# Binding a helical face of a tetracycline repressor-like protein

The site posed a problem of mixed chemistry. Its helices displayed methionine, leucine, alanine, threonine and tyrosine, bordered by charges of both signs, so a partner had to cover nonpolar surface while accommodating polar groups. The target was a tetracycline repressor-like C-terminal domain-containing protein from the Telluria group, and the binder was an antibody Fv. All complexes were computer models, and the outcomes drawn from them were predictions, not measurements.

Target sequence: MNPDKLMIPLTQVLTRHREQILPMLGGKANGNARALLGNDAAMRTLATYSYALLPGLVRLTLKEPVFVDFVMTHRDQILERLLVQ

Starting Fv: VH: DVQLQESGPSLVKPSQTLSLTCSVTGDSISDGYWSWIRKFPGNRLEYMGYVDYSGSTSYNPSLKSRISITRDTSKNQYYLDLNSVTTEDTATYYCANLFRLYWGQGTLVTVSA VL: DIVLTQSPATLSVTPGNSVSLSCRASQSVFAFLHWYQQKSHESPRLLIKAASILASGIPSRFSGSGSGTDFTLSINSVETEDFGMYFCQQLSNGILTFGGGTKLEIK

Co-folded model of the target and the binder:
Amino acid sequence: MNPDKLMIPLTQVLTRHREQILPMLGGKANGNARALLGNDAAMRTLATYSYALLPGLVRLTLKEPVFVDFVMTHRDQILERLLVQ
Amino acid sequence: DVQLQESGPSLVKPSQTLSLTCSVTGDSISDGYWSWIRKFPGNRLEYMGYVDYSGSTSYNPSLKSRISITRDTSKNQYYLDLNSVTTEDTATYYCANLFRLYWGQGTLVTVSA
Amino acid sequence: DIVLTQSPATLSVTPGNSVSLSCRASQSVFAFLHWYQQKSHESPRLLIKAASILASGIPSRFSGSGSGTDFTLSINSVETEDFGMYFCQQLSNGILTFGGGTKLEIK
Repeated sequence: MNPDKLMIPLTQVLTRHREQILPMLGGKANGNARALLGNDAAMRTLATYSYALLPGLVRLTLKEPVFVDFVMTHRDQILERLLVQ
Repeated sequence: DVQLQESGPSLVKPSQTLSLTCSVTGDSISDGYWSWIRKFPGNRLEYMGYVDYSGSTSYNPSLKSRISITRDTSKNQYYLDLNSVTTEDTATYYCANLFRLYWGQGTLVTVSA
Repeated sequence: DIVLTQSPATLSVTPGNSVSLSCRASQSVFAFLHWYQQKSHESPRLLIKAASILASGIPSRFSGSGSGTDFTLSINSVETEDFGMYFCQQLSNGILTFGGGTKLEIK
């Protein structure tokens, strides 16, 4: 398993869907992304909603538990990339 | 295209077990969170619980002693069993995936002698 | 557990007027709050996802706002087809909850 090979493709997909993901973060202008980062249940919720946005071909090979664990492990990096844009 | 379809009896006697099936097409239940919801005659919605991709369950505490949600991934179906029903369990029962926003059409179950 | 309190319980409105429906959470749900419409004998119809995103196929007279604990569904220029029940639903911190609903009825 090579987690570095998942980061770029998954970040690109999440960035493509940022208009649907950013409101879940509490809104860039009105949200507190740090409170979300510190709340494991909220982060798992975000990851689960984000998984539903992945293309069907990706979901055939990448199962939800693997994706959610990936988001939980790399939460700071993923949110940083989503918030910069 | 994803479809969820509830099936089971429309009439159940008090003290019996209400058993429903949700048949899913267009998506696999081996992945995701698969829920049961009910609507009472007064239009109040109640979340009942889910079964997830690992087979783990989460139940509404008010139902925990009576509810069982199970699945059969080979049939792509998941199930509701509600034990010891009373007339207050009369409701329209829905299966749903509330993360992917899929709902079944609902099935009315009446509990009466 | 997170309790969602909807107000008012019933809202009477003349078609053409605008209304706002309230949903308050007992603790922060961030923006993981959805709004549904349900007419008699129908499955719930998603209107607004993630507090503010209009669902596909929903008329632009519907809009949502809020985050944290206070959420509003607005209907601009209510039409006769809009009468029915409206529910908020949250999914955060483990347990799904629905609000008690607001009945929108003709005045």

Numbering ran sequentially along each chain. Binder residues carry HC (heavy chain) or LC (light chain), and unprefixed residues belong to the target. Each mutant was compared with the parent sequence, the best design up to that point.

## CDR-L1 and CDR-H2

The first mutant, LC A31S, replaced an alanine that rested on M24. Predicted binding was essentially unchanged, and the parent sequence stayed. Serine kept that contact and hydrogen-bonded to the P23 backbone, perhaps only repaying the cost of taking its hydroxyl out of water.

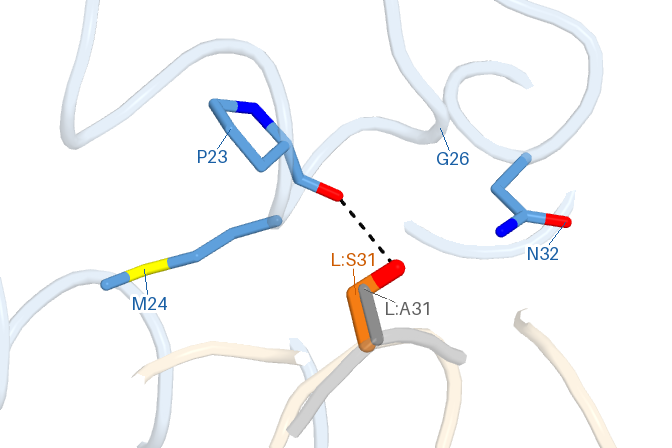
LC A31S near P23 and M24, with the old side chain gray, the new one orange and target residues blue. Each close-up shows one of several predicted models, with close polar atoms joined by dashes; the description keeps to bonds found in a majority of the models.

LC F32G removed a ring that lay against M24, L36, A42, T45, L46 and Y49. The mutant scored far below the parent sequence. No reliable pose emerged, suggesting that filling this largely hydrophobic patch anchored the complex.

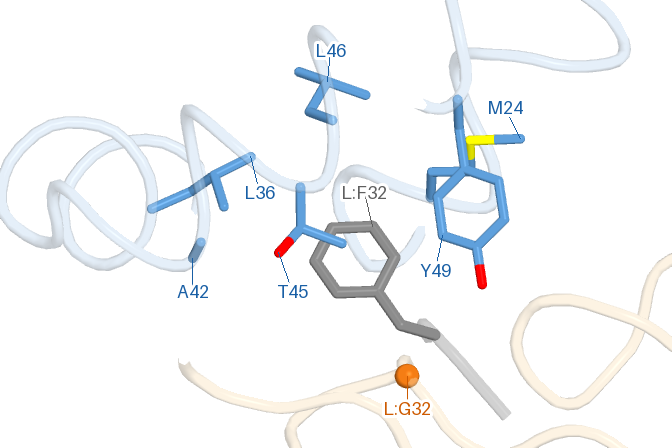
LC F32G laid onto the parent pose, among M24, L36, A42, T45, L46 and Y49.

HC Y53L exchanged a tyrosine packed against E64 and P65. The result was a predicted loss. The model left the binding mode uncertain, but aromatic faces often stack well on proline, and leucine may have been a poor substitute.

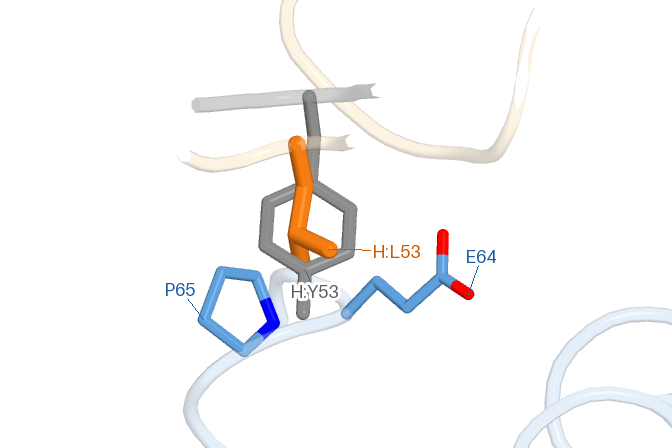
HC Y53L beside E64 and P65.

## CDR-H1 and the light-chain loops

HC D31S and LC G94Y came together. The aspartate had packed on Y51 and hydrogen-bonded to it and to the E64 backbone, close to the like charge of E64, while the glycine had made no steady contact. This mutant outperformed the parent sequence in silico and replaced it.

Serine only grazed Y51, R59 and E64. Tyrosine lay along R44, T45 and T48, hydrogen-bonding to T48 and the R44 backbone. Elsewhere, HC R100 traded its salt bridge with E64 for a hydrogen bond to the A52 backbone. New packing and relief of repulsion could both have helped, and this comparison could not separate them.

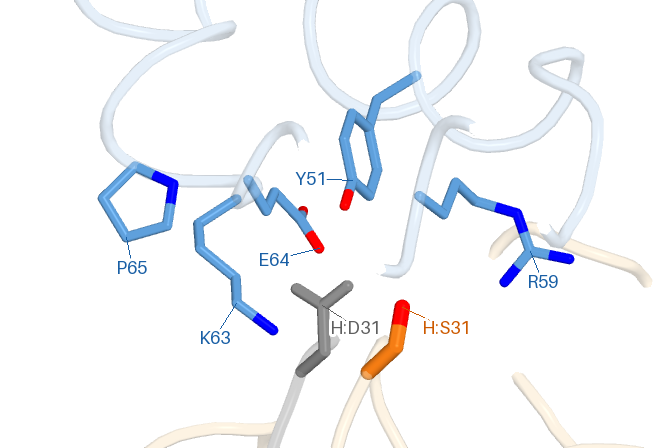
HC D31S near Y51, R59 and E64.

The next mutant combined LC I53M, where isoleucine touched Q20 and P23, with LC Y94G, which removed the ring from R44, T45 and T48. The modelled interaction got weaker. Methionine kept the isoleucine's partners, whereas glycine scarcely reached T45. The missing tyrosine was the likelier cause, though neither change was isolated.

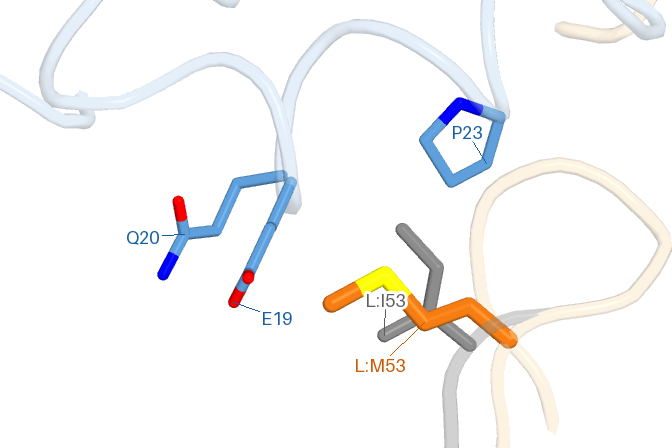
LC I53M near E19, Q20 and P23.

LC F32L, in the hydrophobic patch around L36 and L46, was also paired with LC Y94G. A large predicted loss followed, with no dependable pose. The drop exceeded that of the previous mutant, which also lacked the tyrosine, hinting that leucine could not fill the phenylalanine's space.

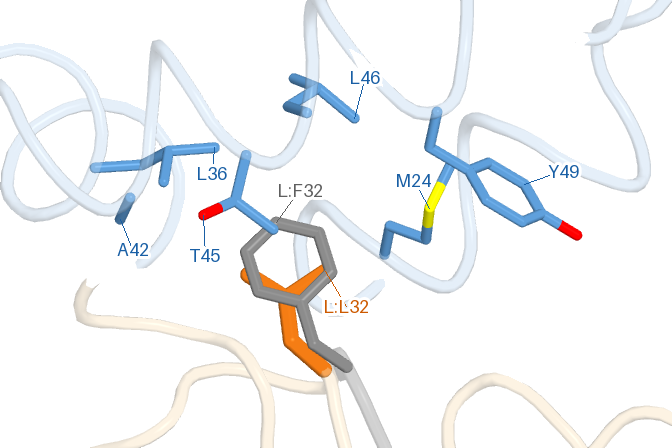
LC F32L among M24, L36, A42, T45, L46 and Y49.

LC L91Y altered a leucine that packed against Y49. It was predicted to impair binding severely. The model could not place the Fv with confidence, possibly because a long, hydroxyl-tipped ring crowded the space around Y49.

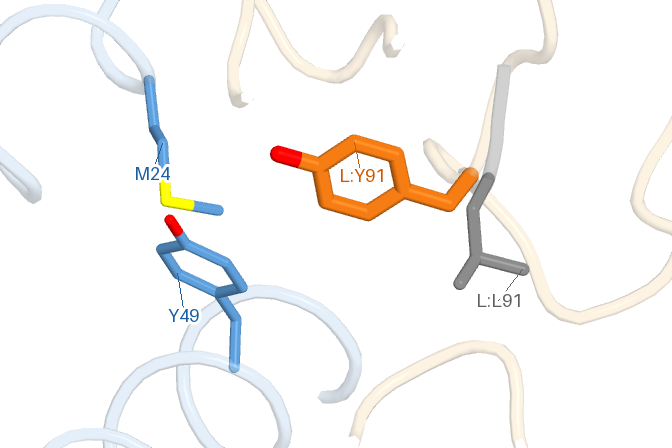
LC L91Y near M24 and Y49.

LC Y94L changed only the tyrosine lying along R44, T45 and T48. The mutant underperformed in silico. Leucine brushed T45 and made neither hydrogen bond, so hydrophobicity alone seemed insufficient on this polar stretch of helix.

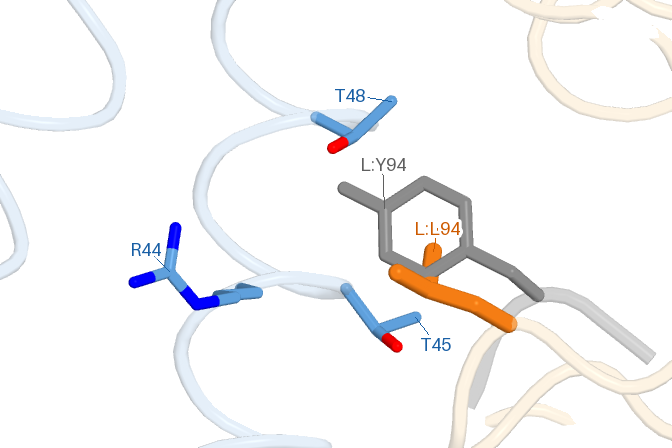
LC Y94L beside R44, T45 and T48.

## The third loops and CDR-H1

HC L101F enlarged a residue with no steady target contact. It gave a predicted gain and became the parent sequence. The ring barely reached Y49, but HC G32 regained a backbone hydrogen bond to E64, HC R100 packed on A52 and LC F30 met N39, while LC Y94 left T45. The benefit may have been indirect, through the seating of the loops.

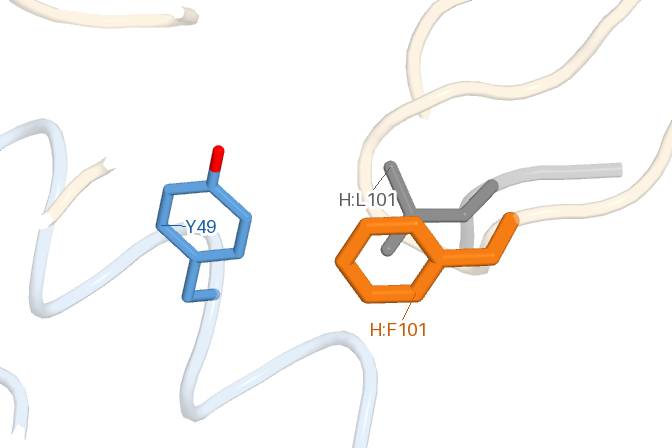
HC L101F near Y49.

HC D27Q neutralized an aspartate that formed a salt bridge with R59. The mutant scored below the parent sequence. Glutamine hardly touched R59, and several backbone hydrogen bonds shifted elsewhere. The charge pair had probably been worth more than a neutral amide could supply.

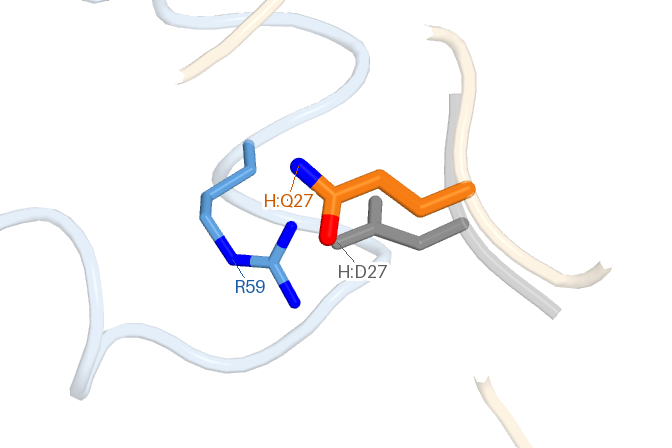
HC D27Q beside R59.

LC L96A shortened a side chain that had no lasting contact with the target. The change was predicted to improve binding and was carried forward. Alanine made no contact either. LC Y94 returned to T45, and the backbone hydrogen bond to T45 passed from LC N93 to LC S92, while packing on A35 and A41 was lost. CDR-L3 may have settled differently, but the contacts did not clearly explain the gain.

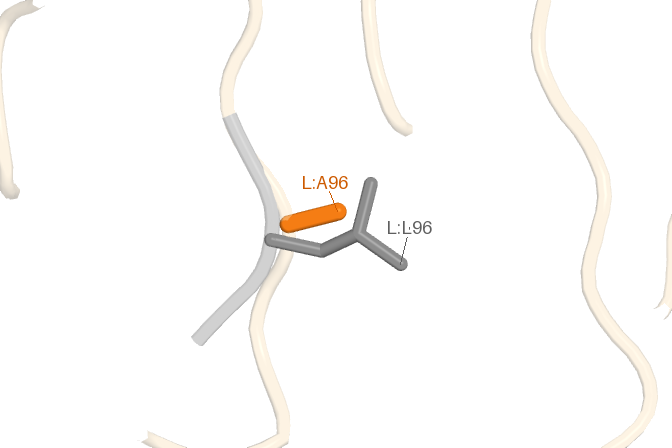
LC L96A, with no target residue close enough to be drawn.

HC F99L replaced a ring set against T48 and Y49. The modelled interaction became much weaker, and no trustworthy pose was found. Leucine presumably lacked the reach and flat face to cover this part of the helix.

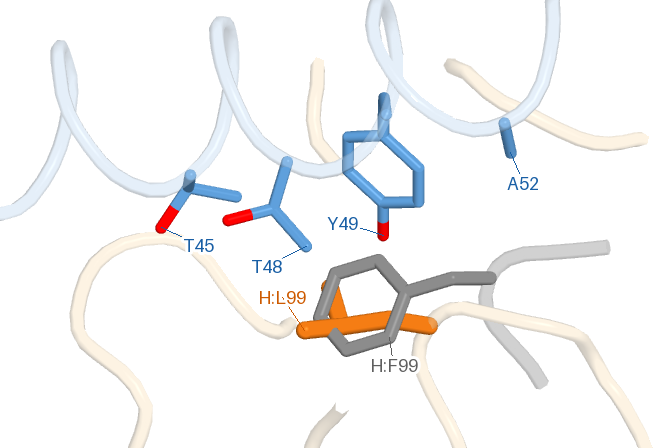
HC F99L near T45, T48, Y49 and A52.

## The rim of the site

HC S31P changed the serine that skimmed Y51, R59 and E64. The mutant scored about level with the parent sequence, which was retained. Proline packed on Y51 without a net advantage, suggesting that this position had little to gain from such a contact.

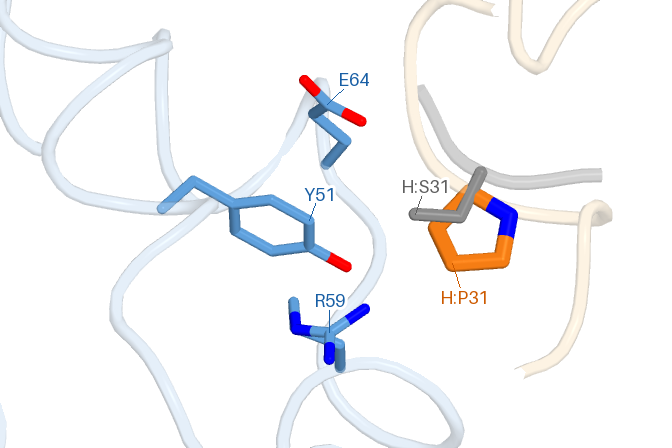
HC S31P near Y51, R59 and E64.

HC Y53L was tried again in the current parent sequence, where tyrosine still lay on E64 and P65. It again underperformed in silico. This time a pose showed leucine touching both residues, while HC R100 lost its hydrogen bond to the A52 backbone. Reaching the same partners apparently did not replace an aromatic face.

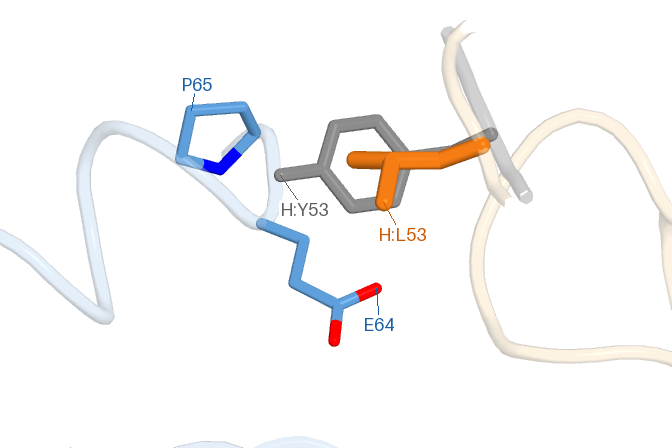
HC Y53L against E64 and P65.

LC A50S added a hydroxyl to an alanine in glancing contact with P23 and M24. Predicted binding held roughly steady, and the change was not kept. Serine stayed just as peripheral, which probably explained the indifference.

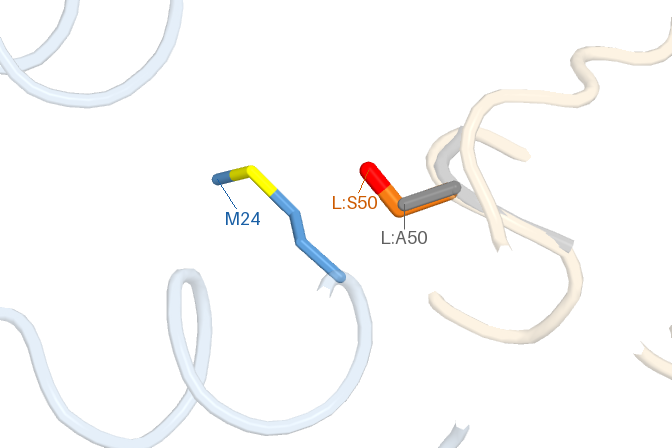
LC A50S near M24.

## CDR-L3 and CDR-H2

LC L91F was combined with LC Y94G. The leucine had packed on Y49 and formed a backbone hydrogen bond with it, and the tyrosine had spanned R44, T45 and T48. The pair produced a predicted loss. Phenylalanine only grazed T45 and Y49, glycine made no steady contact, and LC S92 lost its bond to T45. Removing the tyrosine might alone have accounted for this, leaving the effect of phenylalanine uncertain.

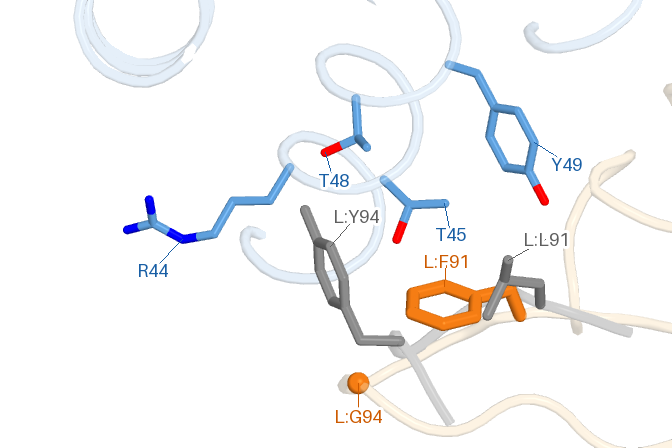
LC L91F and LC Y94G near R44, T45, T48 and Y49.

HC Y53W enlarged the ring resting on E64 and P65. The mutant scored on a par with the parent sequence and was not adopted. Tryptophan kept both contacts, consistent with a preference for an aromatic surface and no reward for extra size.

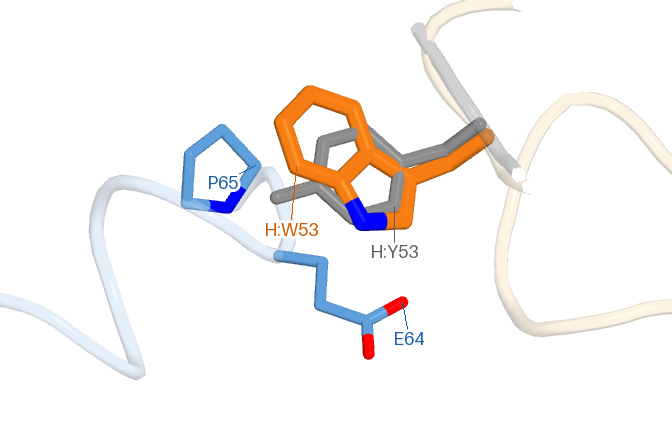
HC Y53W against E64 and P65.

## What the target favored

The best design carried HC D31S, HC L101F, LC G94Y and LC L96A. It scored far above the starting Fv in silico, and its interface was modelled with moderate confidence.

Final Fv: VH: DVQLQESGPSLVKPSQTLSLTCSVTGDSISSGYWSWIRKFPGNRLEYMGYVDYSGSTSYNPSLKSRISITRDTSKNQYYLDLNSVTTEDTATYYCANLFRFYWGQGTLVTVSA VL: DIVLTQSPATLSVTPGNSVSLSCRASQSVFAFLHWYQQKSHESPRLLIKAASILASGIPSRFSGSGSGTDFTLSINSVETEDFGMYFCQQLSNYIATFGGGTKLEIK

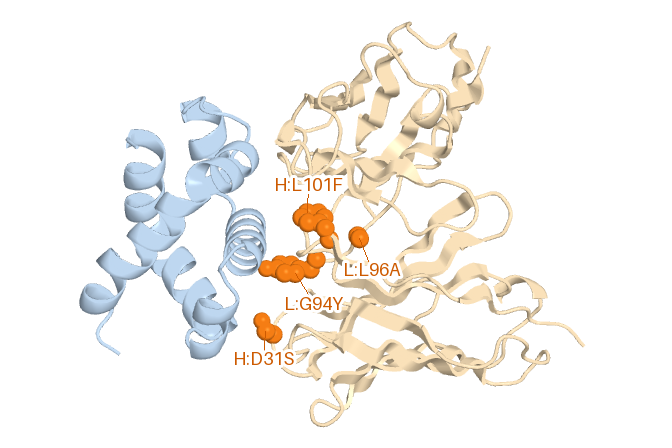
The final complex, with the target pale blue, the binder pale orange and side chains that differ from the start as orange spheres.

The predictions favored aromatic rings around the helix bearing T45, T48 and Y49: phenylalanine at LC 32 for the hydrophobic patch, phenylalanine at HC 99 against T48 and Y49, and tyrosine at LC 94 for both packing and hydrogen bonds. Leucine suited LC 91 beside Y49. Toward the edge, they favored aspartate at HC 27 opposite R59 and tyrosine or tryptophan at HC 53 over P65.

Behind the contact surface, phenylalanine at HC 101 and alanine at LC 96 outscored leucine, while LC 31, LC 50 and HC 31 tolerated the small alternatives tried. The predictions argued against trading the contacting rings for leucine or glycine, placing tyrosine at LC 91, or neutralizing the partner of R59.